# Fitting a minibinder to a charged face of a NUDIX hydrolase

How can a small protein hold on to a surface that water already solvates well? This site on a bacterial NUDIX hydrolase mixes many acidic side chains with a few arginines and some nonpolar residues, so a binder must compensate for the water it displaces from charges of both signs.

Target sequence: MVVRRGHQVLIIQRAKGLQGGGYWAPPSGKVELGETQPDAVIREVAEETGLVVQPLRKVWECVSASGAFALHWWLTEYLRGALTPDPREVSAAAWMSAEEFAALAPIFDGDLEFFRDVFPRL

Starting binder, 73 residues: QYIPLDEDLFRDAIREIPRLSIEEAERRYRRVRDYFVRVLIKLSDADAAKALSLQRTVRATYRAKRAAWEAAQ

Modelled complex:
């Protein structure tokens, strides 16, 4: 999910012990049983970071690095709240430009592709 | 206008989930999760912070129960 506030996007560092621990990425999570994709966006962003957001629309799909999952990208608007990261899910959270994100390491290639090719057209 | 937060929905789930069957615990978790998502934007900042803390706890409680159930299979 892409959470936007003005020119900045929300980026988290995945907690150690999770899949992809230590990587910088937009918030993400799995849709749970009986949950819609936009509801999962609201829940996951709140649980991971403490922010209240509004999902707007799905803007991209890709395949996970493993090839096992379809990843659904939702353009999402920041509404309110201060960052209160849950250390069980994330080790850090920050607002940054897409350019600043692209300079971080480690990051996933699929996320770099999104911010290079899709995000500028939004 | 903001709506009031039903804190007892969360607190009851935290207390009861460990004692329910796994099927009942899942239904209880889903009901609380859906309530949280539905009301979050309508809560005051203070109540949203309370709801978030409670939701994180309910989720952790349910996940611990599911993990224990899976280990016992």
């Amino acid at each position: 999910m892409v959470v936007r506030r003005g020119h900045q996007v929300l980026i988290i560092q995945r907690a150690k012990g999770l899949q992809g621990g230590g990587y910088w990425a937009p918030p993400s999570g799995k849709v749970e049983l009986g949950e819609t994709q936009p509801d999962a966006v609201i829940r996951e962003v709140a649980e991971e970071t403490g922010l209240v957001v509004q999902p707007l629309r799905k803007v991209w799909e890709c395949v996970s690095a493993s090839g096992a999952f379809a990843l659904h990208w939702w353009l999402t608007e920041y509404l309110r709240g201060a960052l209160t990261p849950d250390p069980r899910e994330v080790s850090a959270a920050a607002w940054m430009s897409a350019e600043e994100f692209a300079a971080l390491a480690p990051i996933f290639d699929g996320d770099l592709e999104f911010f290079r090719d899709v995000f500028p057209r939004l | 206008q903001y709506i009031p937060l039903d804190e007892d929905l969360f607190r009851d789930a935290i207390r009861e989930i460990p004692r329910l069957s796994i099927e009942e615990a899942e239904r209880r978790y889903r009901r609380v999760r859906d309530y949280f998502v539905r009301v979050l934007i309508k809560l005051s900042d203070a109540d949203a912070a309370k709801a978030l803390s409670l939701q994180r706890t309910v989720r952790a409680t349910y996940r611990a129960k599911r993990a224990a159930w899976e280990a016992a299979q």

All structures and binding outcomes here come from computation, not measurement. Each design is a variant of the working design, meaning the best so far, and is compared with it. Target residues are always marked as such; all others belong to the binder.

## Helix 3 and the periphery

Problem: R59 forms salt bridges with target E47 and E89, while A60 grazes target R88. Does R59Y/A60Q make the binder less effective?

Solution: Yes, it is predicted to be less effective. Q60 rests against target R88, but Y59 makes only glancing contacts, and R56 loses its bridge to target D86. Removing a positive charge among acids is the likely cost.

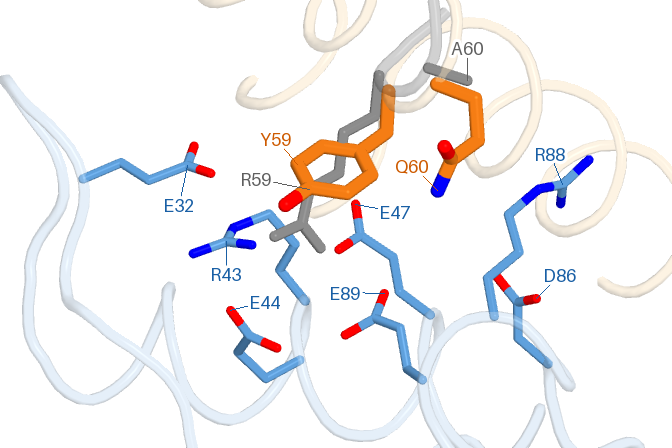
R59Y/A60Q near target E47, R88 and E89, with old side chains gray, new ones orange and target residues blue. Here and below, any dashes link polar atoms that lie close in one sampled model; the text counts only contacts that most of the models share.

Problem: Q55 hydrogen-bonds to target E47, and A60 lies at the edge of target R88. Evaluate Q55L/A60D: better binder, worse binder, or equivalent?

Solution: About equivalent in the model. L55 gives up the hydrogen bond, while D60 pairs with target R88. Loss and gain may cancel, and neither change is kept.

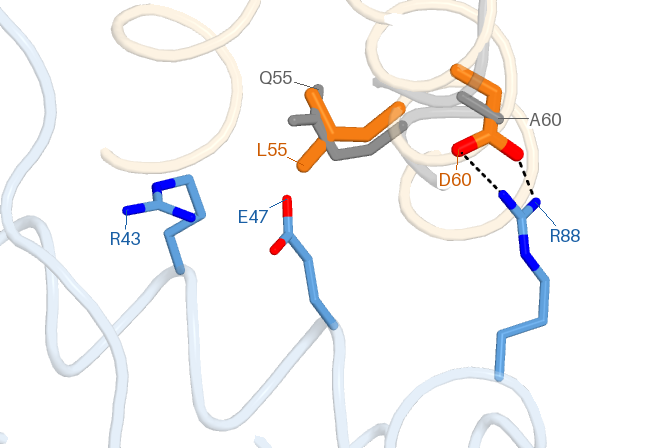
Q55L/A60D beside target R43, E47 and R88.

Problem: Neither I3, in a loop, nor R15, in helix 1, touches the target consistently. Is I3V/R15K an upgrade over the working design?

Solution: No, it is a predicted sideways move. Both replacements are conservative and also lack lasting contact, which probably explains the tie.

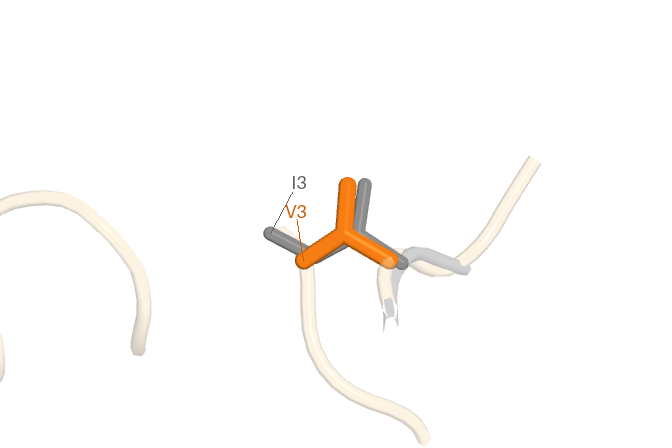
I3V, with no target residue near enough to draw.

## Along helix 2

Problem: R30 leans on target L33. R33 bridges to target E32, bonds to the backbone of target L33 and lies against target E35 and R43. Does R30W/R33L render the binder less effective?

Solution: Yes, far less effective by prediction. No reliable bound structure emerges, so the new contacts are unknown. Losing the polar network around R33 is a plausible cause, though the bulky tryptophan may contribute.

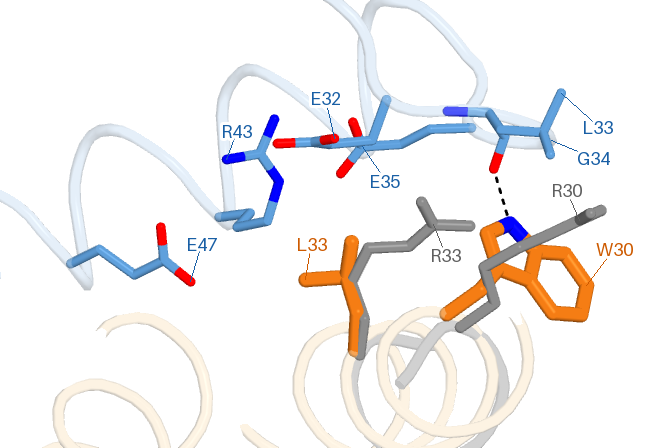
R30W/R33L near target E32, L33, E35 and R43.

Problem: V37 nestles among target D39, I42 and R43, while D45, in helix 3, pairs with target R80. Is V37R/D45G better, worse, or equivalent?

Solution: A worse binder, as computed. R37 gains a bridge to target D39 but stops packing against target R43, and G45 has no stable contact. The new ion pair apparently fails to repay those losses.

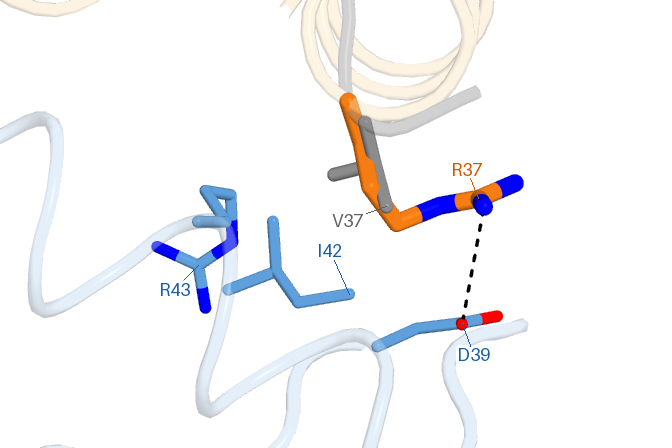
V37R among target D39, I42 and R43.

Problem: Y29 hydrogen-bonds to target E32. I41 contacts target L79 and bonds through its backbone to target R80. Is Y29F/I41R an upgrade?

Solution: Yes, it is a predicted upgrade and becomes the working design. R41 keeps the old contacts, adds packing against target I42 and V52, and hydrogen-bonds to target Q54. Elsewhere, R63 pairs with target E89. Since F29 loses its hydrogen bond, arginine's long stem and polar tip seem the likelier benefit, although the changes are not separated.

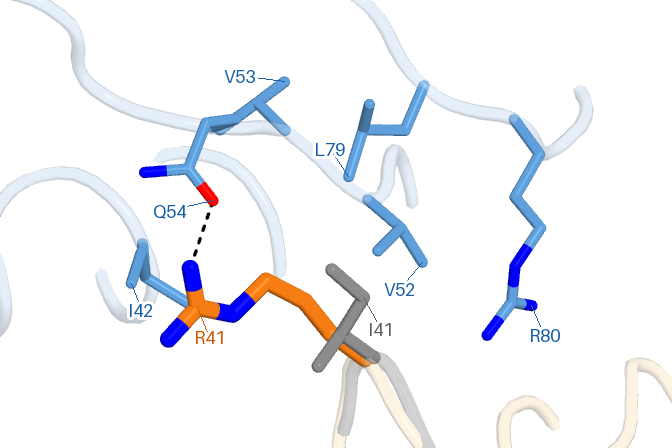
I41R with target I42, V52, Q54 and L79.

Problem: L40 sits against target V52, and both L40 and the loop residue L43 make backbone hydrogen bonds to target R80. Does L40A/L43F make binding less effective?

Solution: Yes, predicted binding is far poorer. F43 retains its backbone bond, but A40 scarcely reaches target V52 or R80, and R41 and L52 each lose some packing. Alanine probably leaves a gap in the nonpolar center.

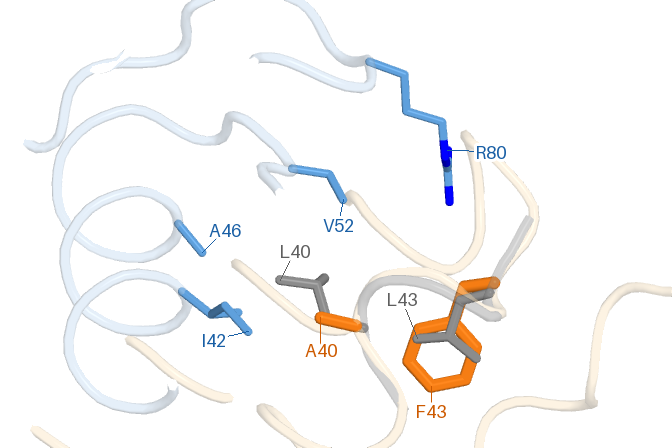
L40A/L43F near target I42, A46, V52 and R80.

Problem: R33 engages target E32, L33, E35 and R43, while L40 meets target V52. Evaluate R33K/L40F: better, worse, or equivalent?

Solution: Far worse in the model, with no trustworthy placement of the binder. Lysine preserves charge but lacks arginine's flat, multiply bonding tip, and phenylalanine changes the shape to be accommodated. Either could be responsible.

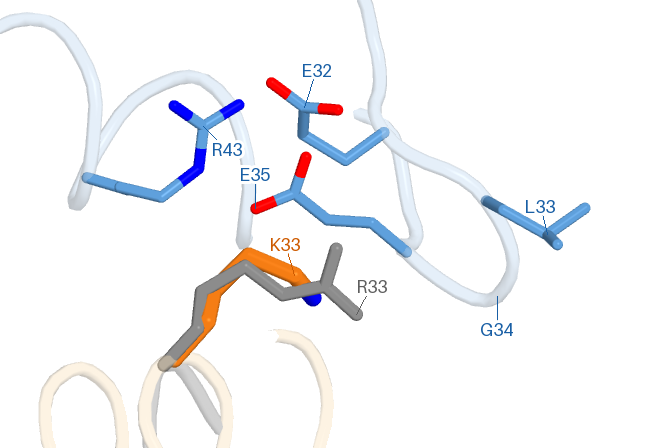
R33K beside target E32, L33, E35 and R43.

## The face shared by helices 2 and 3

Problem: In helix 3, L52 covers target A46 and G50, and A60 brushes target R88. Is L52V/A60N an upgrade?

Solution: Yes, it is a computed upgrade, and both changes carry forward. V52 covers the same patch, N60 settles against target R88, and R59 gains a bridge to target E89 while losing one to target E32. A compact valine may let the helix seat better, but asparagine could matter as much.

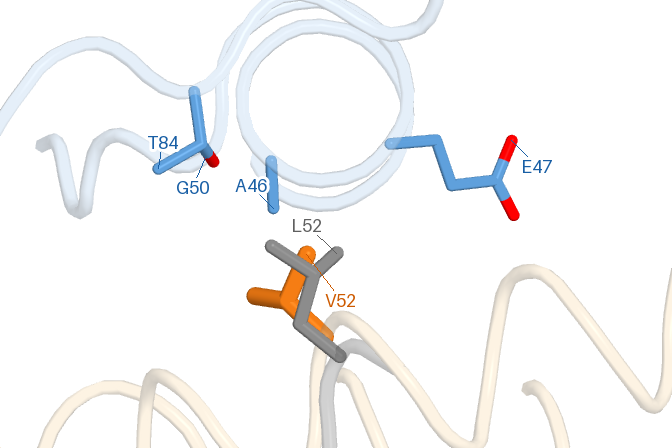
L52V near target A46, E47, G50 and T84.

Problem: V37 touches target D39, I42 and R43, and binder V52 touches target A46 and G50. Does V37K/V52T render the binder less effective?

Solution: Yes, it is expected to be far less effective. K37 bridges to target E35 but leaves target I42, while T52 only skims its patch. Both changes put polar groups where nonpolar packing seems preferred.

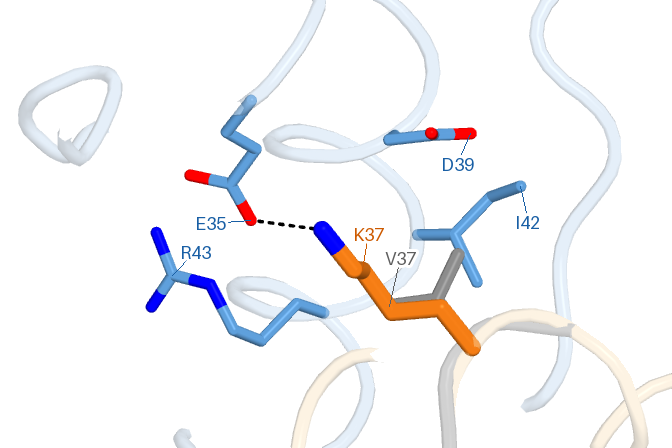
V37K among target E35, D39, I42 and R43.

Problem: R33 pairs with target E32. R56 pairs with target D86 and hydrogen-bonds to the backbones of target E47 and T84. Is R33D/R56S better, worse, or equivalent?

Solution: A far worse binder by prediction, with no dependable complex to inspect. Aspartate would likely repel the nearby acids, and serine is probably too short to replace arginine's bonds.

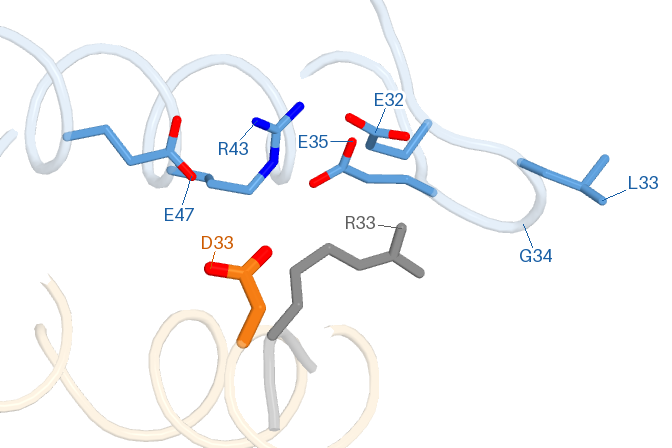
R33D near target E32, E35, R43 and E47.

Problem: F29 rests on target E32, and L40 contacts target V52 and R80. Is F29R/L40Y an upgrade?

Solution: No, it is a sideways move in the model and is not kept. R29 bridges to target E32, while Y40 lies against target A46 and V52 and bonds to the backbone of target G50. Packing lost at binder R41, V52 and R56 may offset these gains. Evidently a ring can fit at position 40.

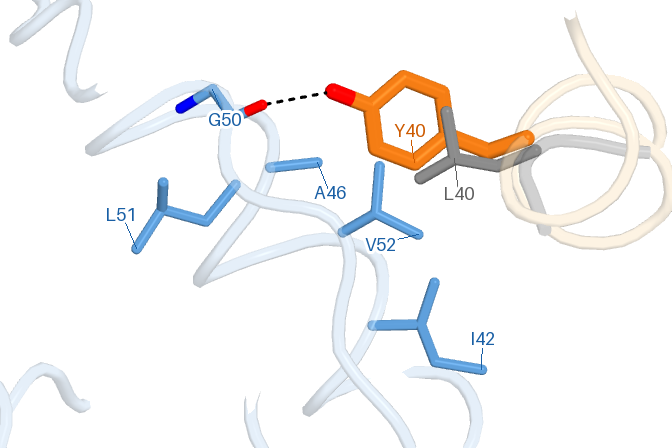
L40Y with target I42, A46, G50 and V52.

Problem: E26, in helix 2, grazes target L33, and Q55 hydrogen-bonds to target E47. Does E26Y/Q55K make the binder less effective?

Solution: No; it is predicted to be about equally effective, so the working design stands. Y26 remains marginal. K55 bridges to target E47 as R59 loses that same partner, suggesting an exchange with little net gain.

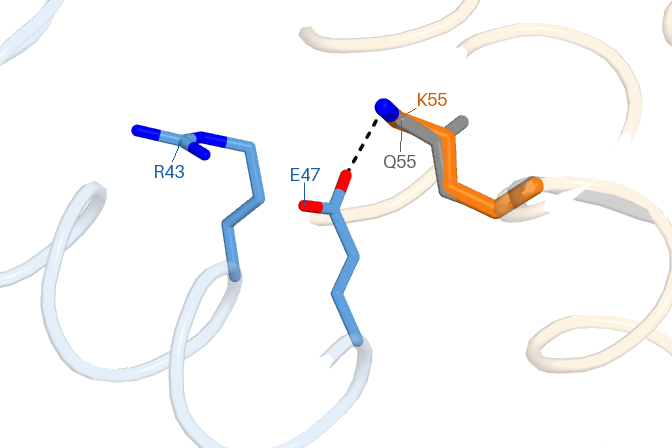
Q55K beside target R43 and E47.

Problem: V37 fits against target D39, I42 and R43, while K42, also in helix 2, just reaches target R80. Evaluate V37L/K42R: better, worse, or equivalent?

Solution: Worse, as computed. Both positions keep their partners, so the contacts do not explain the result. Leucine may simply fit less well than the smaller valine.

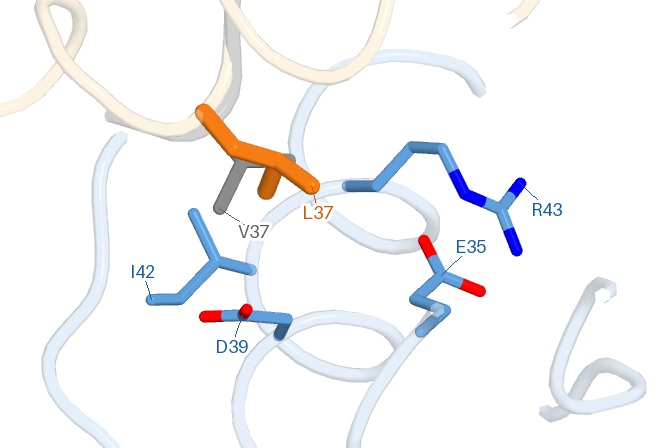
V37L among target E35, D39, I42 and R43.

Problem: F29 lies against target E32, and binder V52 against target A46 and G50. Is F29H/V52A an upgrade?

Solution: No, it is a predicted downgrade. H29 hardly meets target E32, and A52 retains only a faint contact with target A46. Thinner packing at both sites is the likely reason.

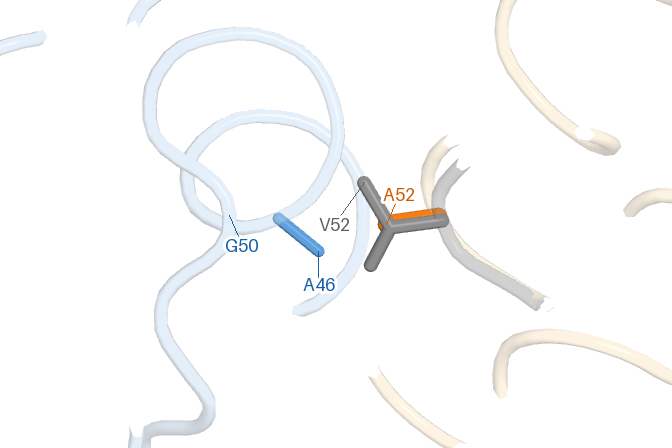
V52A opposite target A46 and G50.

## Helix 3, the target's charged loop and neighboring contacts

Problem: V37 contacts target D39, I42 and R43, and N60 rests on target R88. Does V37R/N60E render the binder less effective?

Solution: Yes, far less effective in the model. R37 bridges to target D39 and E60 to target R88, yet position 37 loses target I42 and R43, and F29, R33 and R56 shed packing. Every design with a larger residue at 37 has fared worse, suggesting a size constraint, though each includes another change.

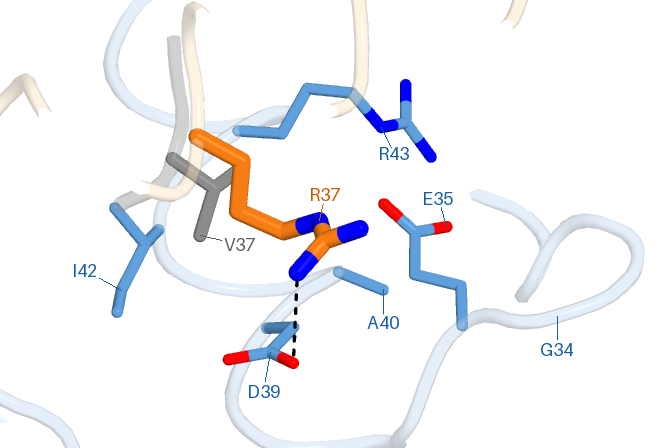
V37R near target E35, D39, I42 and R43.

Problem: L43 bonds through its backbone to target R80, and R59 bridges to target E47, D86 and E89. Is L43E/R59K better, worse, or equivalent?

Solution: A far worse predicted binder. E43 loses the backbone bond. K59 keeps target E47 and E89 but loses target D86 and sits near the positive target R43. Contacts at V37 and L40 also shift, hinting that the interface is disturbed more widely.

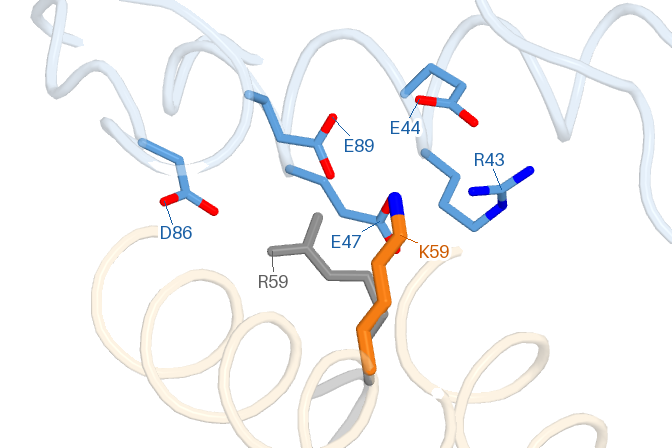
R59K with target R43, E47, D86 and E89.

Problem: F29 leans on target E32, and N60 on target R88. Is F29R/N60D an upgrade?

Solution: Yes, it is a predicted upgrade and becomes the working design. R29 bridges to target E32 and D60 to target R88, although R59 now lies near that arginine too. Matching charges on both flanks probably helps. Each new residue has appeared in a tied design with a different companion, so neither earns sole credit.

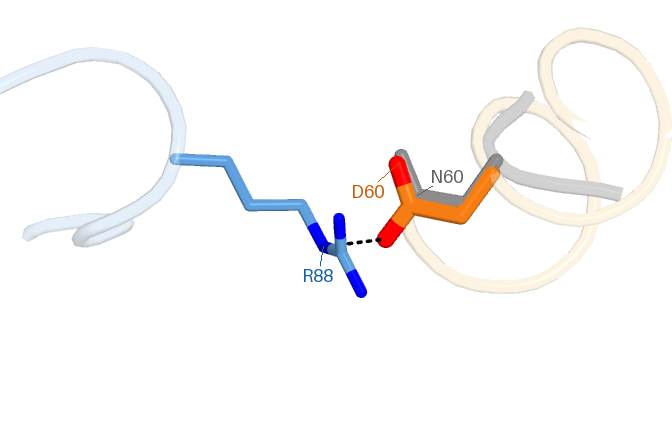
N60D beside target R88.

Problem: R41 spans target I42, V52 and L79 and bonds to target Q54. R56 bonds to the backbones of target E47 and T84. Does R41T/R56K make the binder less effective?

Solution: Yes, computed binding is far poorer. T41 loses target I42 and Q54. K56 bridges to target D86, but forfeits the backbone bonds and approaches target R88. Arginine's reach and hydrogen-bonding geometry appear to matter at one or both positions.

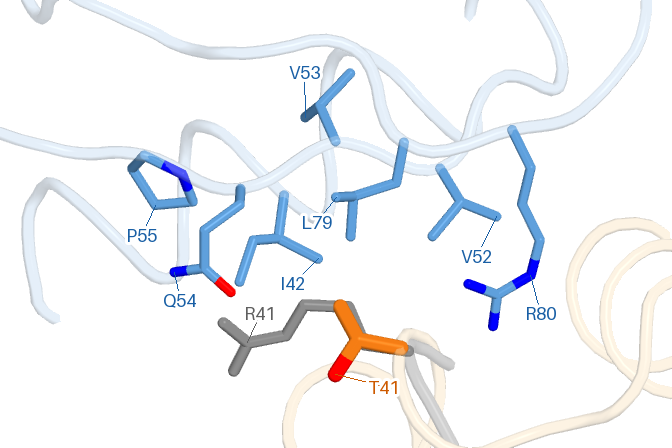
R41T near target I42, V52, Q54 and L79.

## The whole interface

The best design carries Y29R/I41R/L52V/A60D and is predicted to bind far better than the start, with a confidently modelled interface.

Its sequence: QYIPLDEDLFRDAIREIPRLSIEEAERRRRRVRDYFVRVLRKLSDADAAKAVSLQRTVRDTYRAKRAAWEAAQ

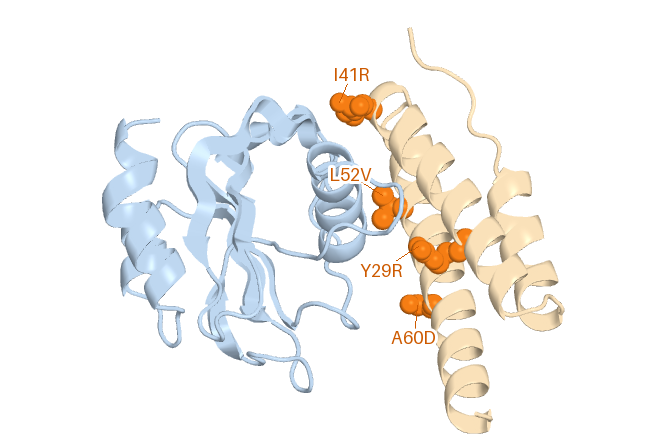
The final complex, with the target pale blue, the binder pale orange and side chains that differ from the start as orange spheres.

The predictions favor a closely fitted nonpolar center: valine at 37 against target I42, leucine at 40 against target V52, and valine at 52 over target A46 and G50, with F36 alongside. Tyrosine appears tolerable at 40. Backbone bonds from positions 40, 41 and 43 hold target R80, as does a salt bridge from D45.

Around that center, they favor arginines: at 29 and 33 for target E32, at 41 for packing and a bond to target Q54, at 56 for the target backbone, and at 59 for target D86 and E89. Aspartate at 60 complements target R88. Positions 3, 15, 26 and 55 seem more permissive.

Because the changes come in pairs, these preferences remain inferences. The predictions argue against enlarging V37, shrinking 40 or 52 to alanine, making 52 polar, or treating lysine as a substitute for an interface arginine. They also disfavor gaining a salt bridge at the expense of the packing around position 37.